# Antibody substitutions against an archaeal UPF0033 protein

The target is a UPF0033 domain-containing protein from Archaea, possibly just one domain of it. Its site is mostly helical, with adjoining strands and loops, and mixes hydrophobic and charged side chains.

Target: MIEERKISRTLDLLGFFCPIPIHETRGAISSLEEGGILEVICDDPETLRDIPLLCKRMGIELLEISENSGEYVFFIRNTSDNRLKGAGEDE

Starting antibody Fv: VH: EVQLVQSGGGLVQPGRSLRLSCTASGFNFSSQGISWVRQAPGKGLEWVGFIGNNKKGLTTEYAASVKGRFTISRDDSKSIAYLQMNSLKTEDTAVYYCTRVHELIYYWGQGTLVTVSS VL: DVVMTQSPLSLPVTPGEPASISCRSSQSTLDIFGDDLVDWYLQKPGQSPQLLIYLADDLYSGVPDRFSGSGSGTDFTLKISRVEAEDVGVYYCMQYLDSFKLTFGPGTKVDIK

Modelled complex:
Amino acid sequence: MIEERKISRTLDLLGFFCPIPIHETRGAISSLEEGGILEVICDDPETLRDIPLLCKRMGIELLEISENSGEYVFFIRNTSDNRLKGAGEDE
Amino acid sequence: EVQLVQSGGGLVQPGRSLRLSCTASGFNFSSQGISWVRQAPGKGLEWVGFIGNNKKGLTTEYAASVKGRFTISRDDSKSIAYLQMNSLKTEDTAVYYCTRVHELIYYWGQGTLVTVSS
Amino acid sequence: DVVMTQSPLSLPVTPGEPASISCRSSQSTLDIFGDDLVDWYLQKPGQSPQLLIYLADDLYSGVPDRFSGSGSGTDFTLKISRVEAEDVGVYYCMQYLDSFKLTFGPGTKVDIK
Repeated sequence: MIEERKISRTLDLLGFFCPIPIHETRGAISSLEEGGILEVICDDPETLRDIPLLCKRMGIELLEISENSGEYVFFIRNTSDNRLKGAGEDE
Repeated sequence: EVQLVQSGGGLVQPGRSLRLSCTASGFNFSSQGISWVRQAPGKGLEWVGFIGNNKKGLTTEYAASVKGRFTISRDDSKSIAYLQMNSLKTEDTAVYYCTRVHELIYYWGQGTLVTVSS
Repeated sequence: DVVMTQSPLSLPVTPGEPASISCRSSQSTLDIFGDDLVDWYLQKPGQSPQLLIYLADDLYSGVPDRFSGSGSGTDFTLKISRVEAEDVGVYYCMQYLDSFKLTFGPGTKVDIK
């Protein structure tokens, strides 16, 4: 059995749409301890692109996206993976 | 592992119908939209149409060249998307691909040849 | 509708030499995060398109680092620092501003001269 994740914080963003899920997620990541895992629960399908882009821009790890009955759950770790680019590099 | 497996296709006469299928596996969710792209022999890639996410009301859109003749649908319980092609023309001869985005990466099916000829 | 163009349409190359392909979009491809929603694909003879570069300049996993992408907004470039024989095929740029309504450049055929 794979070890269960220790979730540091859960954001319930059901019923919210762009830009609210992105702003709330960004704020919650900034308060996380290093290595902490944020669970974000959304039902806005725009988050399926926007959350991965936010993670790429911030240089943080998106561990998993799961779905149940039109709800999307994002697991985000506050530790950079081996990505080469941050949010400002695209200029 | 993420895969899109296509089925259907073959040789049909002009004016007839054919249905293509695109089955997704290894995806963590089934609600993401699906696009169809085709490539006529020796030609470039041409977008055909899409069916959107569940939250967009399963919106569809089609290229002008196929609108009114092609219909895209999906069965999320089976992770299958369909391309129904009616009133086929010789100009519809192409390899048809389905493609689907996951975590910013577009995954492509293996392609299915449709030949419309007398 | 977004129109993608490419230059050149045919590019004969000598192995070991650099190559460069341009792609132009009729509209900005930037999203609200400042990322360009453009992919580059290689289609080798008889095969399906293979992803090389996503988000204009991100190298896809497993793609050799002799490939690189650059550009922003409307003008994009794919570069191959040292062309190898296995790089023969047709290169396409693709925009995905709305995720599902995809537009491709006409393709650039790269061949050994």

Numbering runs sequentially along each chain. All structures and binding changes here are computed, not measured. Each candidate is compared with the parent sequence, the best design so far.

## Heavy-chain Q32→H/L104→F, light-chain S99→Y

Per the model, binding after these substitutions drops sharply. In the parent sequence, heavy-chain Q32 grazes target L48, heavy-chain L104 rests on target P52 and L53, and light-chain S99 hydrogen-bonds to target R49. The candidate has no reliable pose, and blame cannot be apportioned.

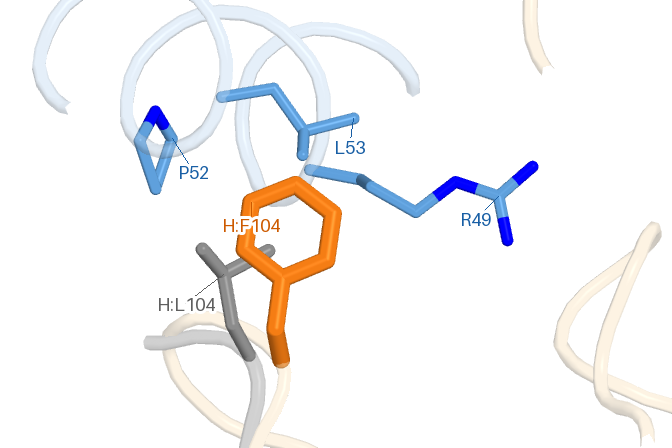
Heavy-chain L104→F laid onto the parent pose, with the old side chain gray, the new one orange and target R49, P52 and L53 blue. Here and below, any dashes link polar atoms that lie close in one sampled model; the description keeps to bonds found in a majority of the models.

## Heavy-chain L104→F

Our model suggests that L104→F alone severely hinders recognition of the target. No dependable pose emerges. In this parent sequence, the ring may not fit where leucine meets target P52 and L53.

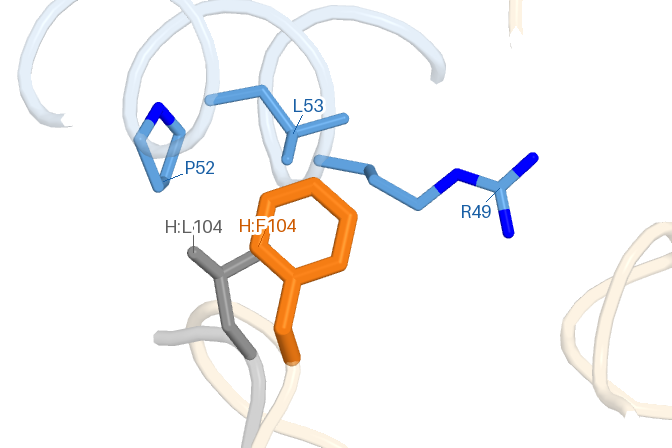
Heavy-chain L104→F on the parent pose, with target R49, P52 and L53.

## Light-chain Y96→H

Y96→H renders the binder far less potent in the prediction. Y96 hydrogen-bonds to target R49 through its backbone, which histidine could also do, so that contact does not explain why the pose becomes uncertain.

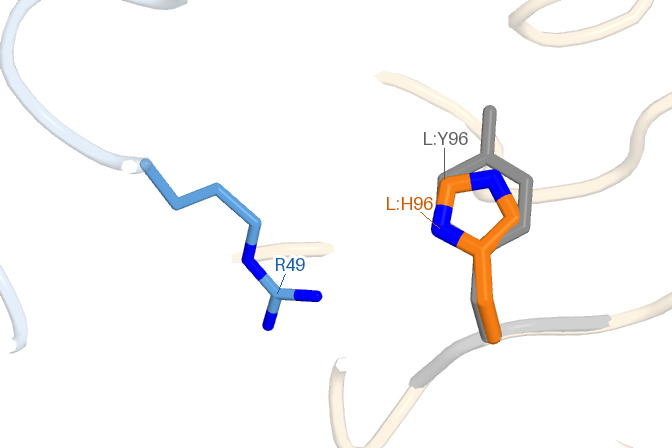
Light-chain Y96→H on the parent pose, with target R49.

## Light-chain I32→P

Incorporating I32→P is expected to reduce affinity greatly. I32 makes no steady target contact, yet the candidate cannot be placed confidently. Proline may distort CDR-L1, where neighboring F33 packs extensively against the target.

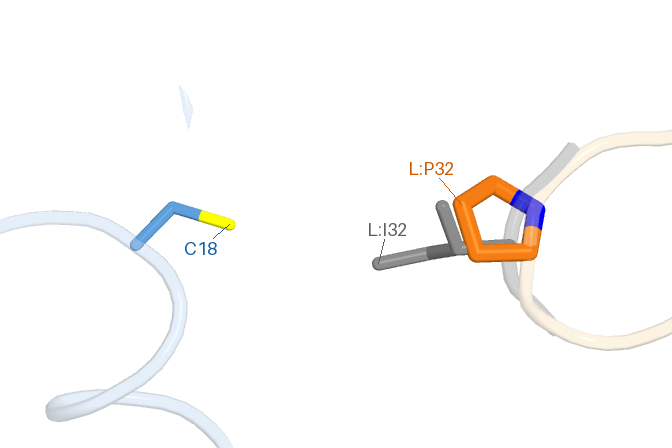
Light-chain I32→P on the parent pose, with target C18.

## Heavy-chain H102→F, light-chain D31→H/F33→L

I'd call this combination a predicted winner for binding, and it becomes the parent sequence. Light-chain D31 only grazed target L53, whereas H31 packs against it and hydrogen-bonds to target D50, plausibly suiting that acidic neighbor better. Light-chain L33 keeps phenylalanine's packing on target I22, L53 and L54 and its backbone bond to R57, but no longer packs on D50 or R57. Heavy-chain F102 brushes target I65, where histidine had no steady contact.

The pose shifts. Light-chain D35 gains a salt bridge to target R57, light-chain L37 meets target R49, and light-chain D98 nears the like-charged target E46. Heavy-chain F29 leaves target I65 and E67. No single substitution can take the credit.

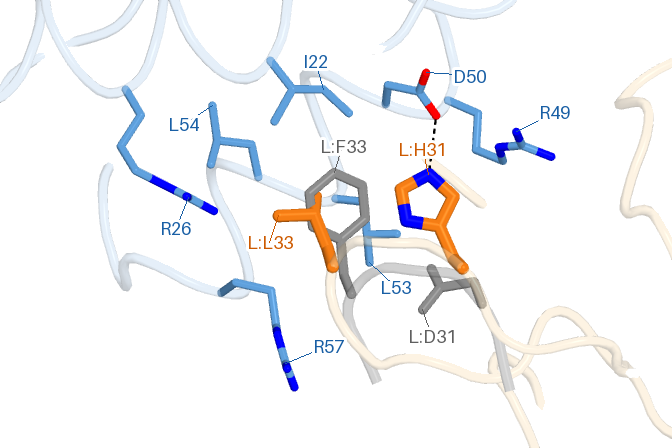
Light-chain D31→H/F33→L with target I22, D50, L53, L54 and R57.

## Heavy-chain S31→Y, light-chain G34→Y/F100→V

If these are introduced, the computed verdict is severe impairment, with no reliable pose. Previously, heavy-chain S31 made a backbone hydrogen bond to target E67, light-chain G34 skimmed target R57, and light-chain F100 packed on target P45. Crowding by the tyrosines or lost packing could be responsible.

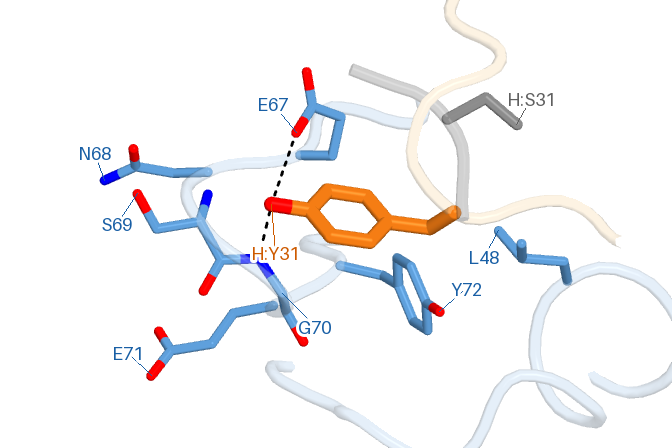
Heavy-chain S31→Y with target L48, E67 and Y72.

## Light-chain L33→Q

Per the model, binding after L33→Q moves downward. Glutamine still lies against target I22, L53 and L54, but the backbone bond to R57 disappears, as does heavy-chain S31's to target E67. A polar amide probably suits this hydrophobic patch less well than leucine.

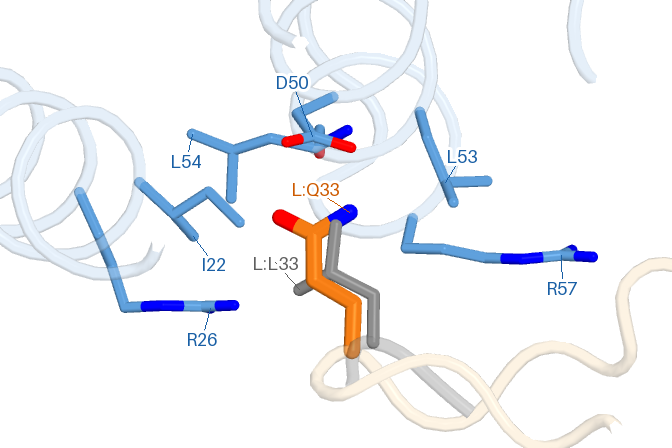
Light-chain L33→Q with target I22, L53, L54 and R57.

## Heavy-chain N53→H, light-chain L37→D/S99→H

Our model suggests that this set strongly hinders recognition. In the parent sequence, heavy-chain N53 has a backbone hydrogen bond to target Y72, light-chain L37 packs on target R49, and light-chain S99 hydrogen-bonds to target E46. Without a trustworthy pose, the cause stays unresolved.

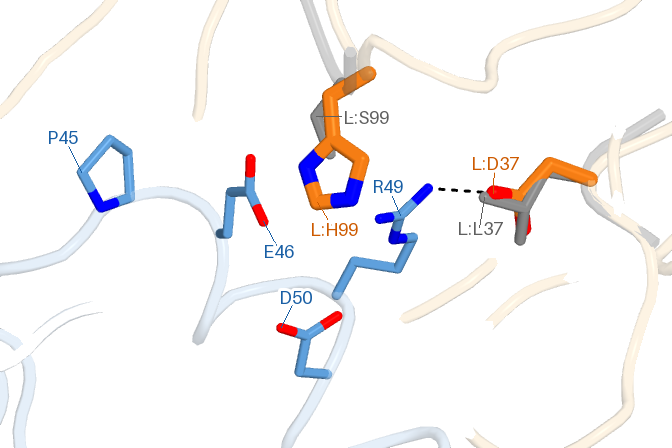
Light-chain L37→D/S99→H with target P45, E46, R49 and D50.

## Heavy-chain K55→R, light-chain D35→N/L37→A

These substitutions render the modelled binder much less potent, and its placement is uncertain. Heavy-chain K55 had only brushed target D43 and G70. On the light chain, asparagine removes the charge that paired with target R57, and alanine shortens the side chain that reached target R49.

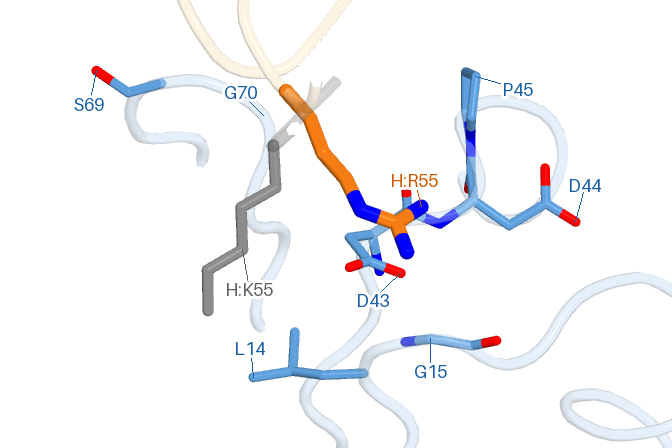
Heavy-chain K55→R on the parent pose, with target D43, S69 and G70.

## Heavy-chain K55→R

Incorporating K55→R alone is predicted to leave affinity about the same, so it is not kept. Arginine packs on target D43 and E71 and forms a salt bridge with D43, while heavy-chain S31 loses its backbone bond to target E67. This points to the light-chain substitutions as the previous candidate's likely problem.

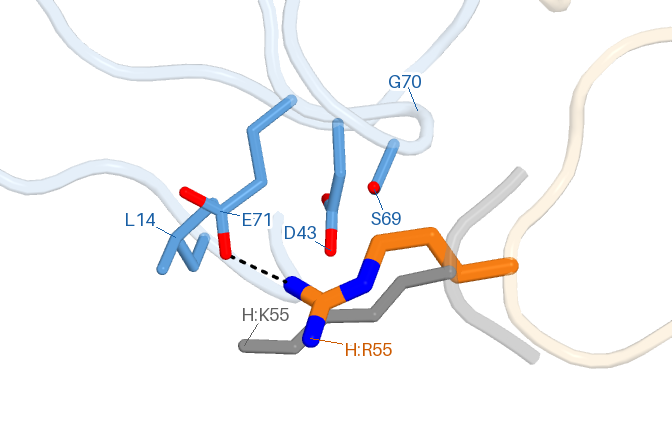
Heavy-chain K55→R with target D43, G70 and E71.

## Heavy-chain L104→D, light-chain L37→F/D98→N

I'd call this trio a heavy loser for predicted binding. Heavy-chain L104 packed on target R49, P52 and L53, but aspartate only grazes R49. Light-chain F37 touches target R49 and now L53, and light-chain N98 removes the like charge near target E46. Light-chain H31 and L55 lose their packing on target L53, and L55 also leaves target K56. Putting a charge against a hydrophobic patch is a plausible cause, though not an isolated one.

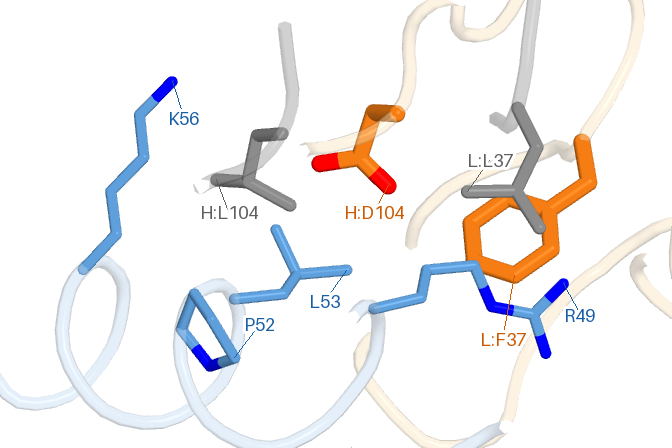
Heavy-chain L104→D and light-chain L37→F with target R49, P52, L53 and K56.

## Light-chain L37→I

If L37→I is introduced, the modelled verdict is impairment. Leucine packed on target R49, whereas isoleucine only skims R49 and L53, and heavy-chain L104 loses target L53. Branching nearer the backbone may disturb the local fit.

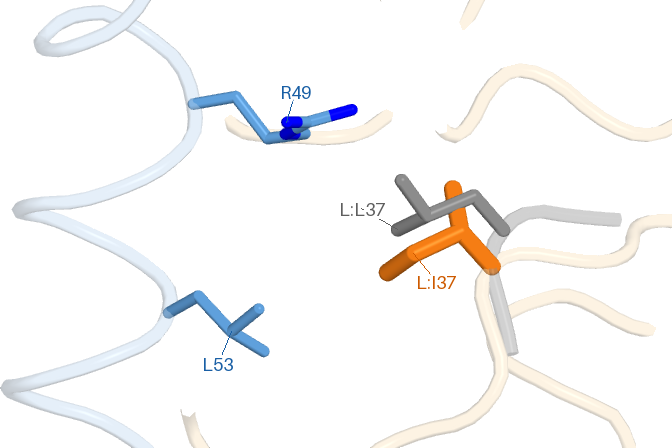
Light-chain L37→I with target R49 and L53.

## Heavy-chain Q32→H, light-chain D58→E/S99→Y

Per the model, binding after these changes falls steeply. Heavy-chain H32 loses glutamine's packing on target L48, while light-chain E58 keeps the salt bridge to target K56. Light-chain Y99 trades serine's hydrogen bonds to target E46 for packing on L48 and R49. Either loss could matter.

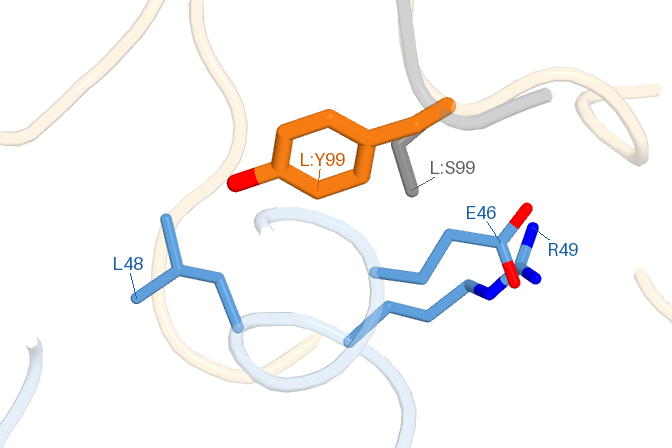
Light-chain S99→Y with target E46, L48 and R49.

## Heavy-chain L104→F

Our model suggests that L104→F now enhances recognition, and it joins the parent sequence. Phenylalanine keeps target P52 and L53 and exchanges R49 for K56. Heavy-chain E103 gains packing on target P52, heavy-chain S31 swaps its bond to target E67 for packing, and light-chain L37 leaves target R49.

The same substitution fared very badly in the starting design. The pose shift that came with heavy-chain H102→F and light-chain D31→H/F33→L may have made room for the ring.

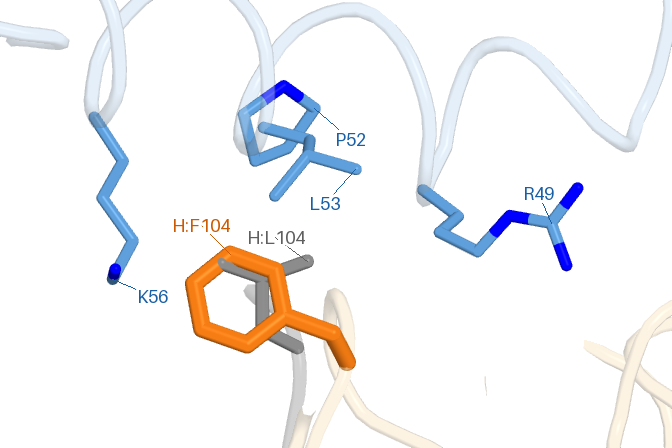
Heavy-chain L104→F with target R49, P52, L53 and K56.

## Light-chain L97→I

L97→I renders the binder neither more nor less potent in the model, and is not adopted. Both residues hydrogen-bond to target R49 through the backbone, which may explain the tolerance.

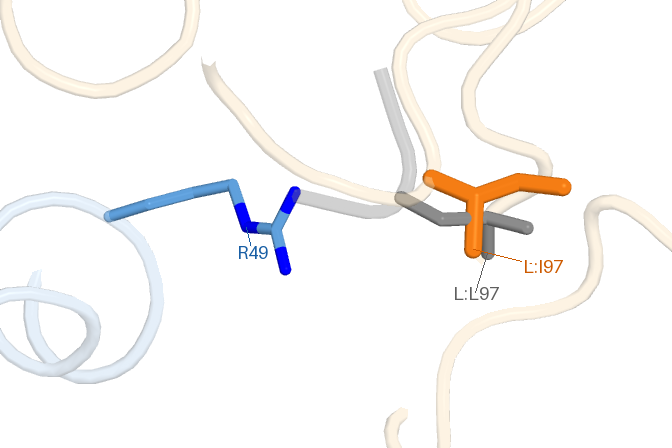
Light-chain L97→I with target R49.

## Heavy-chain N28→D/E103→M, light-chain S99→Y

Incorporating these is expected to cut affinity substantially. Heavy-chain position 28 has no steady contact either way, and heavy-chain M103 packs on target P52 as glutamate did. As the pose shifts, light-chain Y99 packs on target P45 and E46 but loses serine's hydrogen bonds to E46 and R49. New packing of heavy-chain F102 on target I65 and light-chain L37 on target R49 does not compensate.

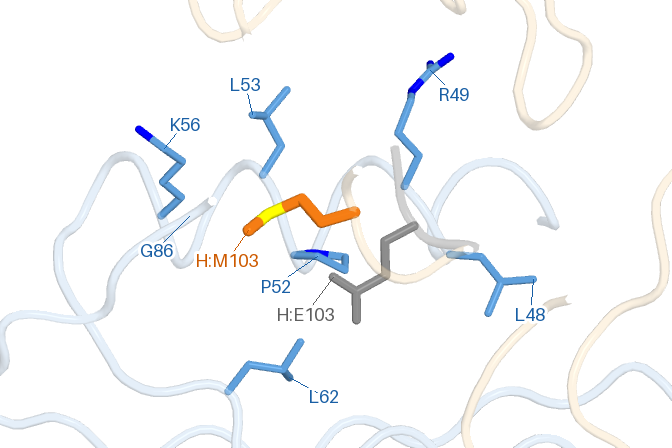
Heavy-chain E103→M with target L48, R49, P52 and L62.

## Heavy-chain E103→M

I'd call E103→M alone a major loser for computed binding, enough to account for the previous outcome. Packing on target P52 persists, but light-chain S99 loses its hydrogen bond to target R49. Glutamate may support the interface indirectly, as the contacts do not fully explain so large a drop.

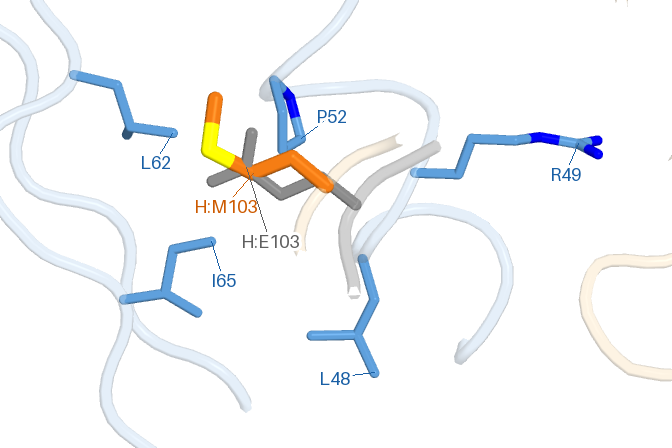
Heavy-chain E103→M with target R49, P52, L62 and I65.

## What the predictions favor

The best design carries heavy-chain H102→F/L104→F and light-chain D31→H/F33→L. It is predicted to bind far better than the start, with moderate confidence in its interface.

Best design: VH: EVQLVQSGGGLVQPGRSLRLSCTASGFNFSSQGISWVRQAPGKGLEWVGFIGNNKKGLTTEYAASVKGRFTISRDDSKSIAYLQMNSLKTEDTAVYYCTRVFEFIYYWGQGTLVTVSS VL: DVVMTQSPLSLPVTPGEPASISCRSSQSTLHILGDDLVDWYLQKPGQSPQLLIYLADDLYSGVPDRFSGSGSGTDFTLKISRVEAEDVGVYYCMQYLDSFKLTFGPGTKVDIK

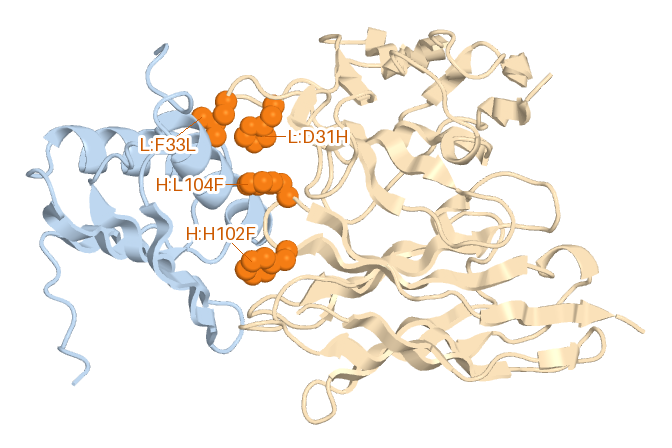
The final complex, with the target pale blue, the binder pale orange and the changed side chains as orange spheres.

The predictions favor hydrophobic packing around target L53: leucine at light-chain 33 against I22, L53 and L54, and, in a receptive background, phenylalanine at heavy-chain 104 against P52, L53 and K56. Heavy-chain F29 and Q32 cover target L48.

Polar partners surround this patch. Light-chain H31 bonds to target D50, and light-chain D35 and D58 pair with target R57 and K56. The backbones of light-chain 96 and 97 hold target R49, while light-chain S99 bonds to E46 and R49. Lysine or arginine at heavy-chain 55 suits target D43.

The predictions favor keeping heavy-chain E103 and light-chain L37, and avoiding glutamine at light-chain 33. Light-chain I32→P and Y96→H fare badly in the starting design. Aspartate at heavy-chain 104 and bulky residues at light-chain 99 are also suspect, though tested only alongside other substitutions.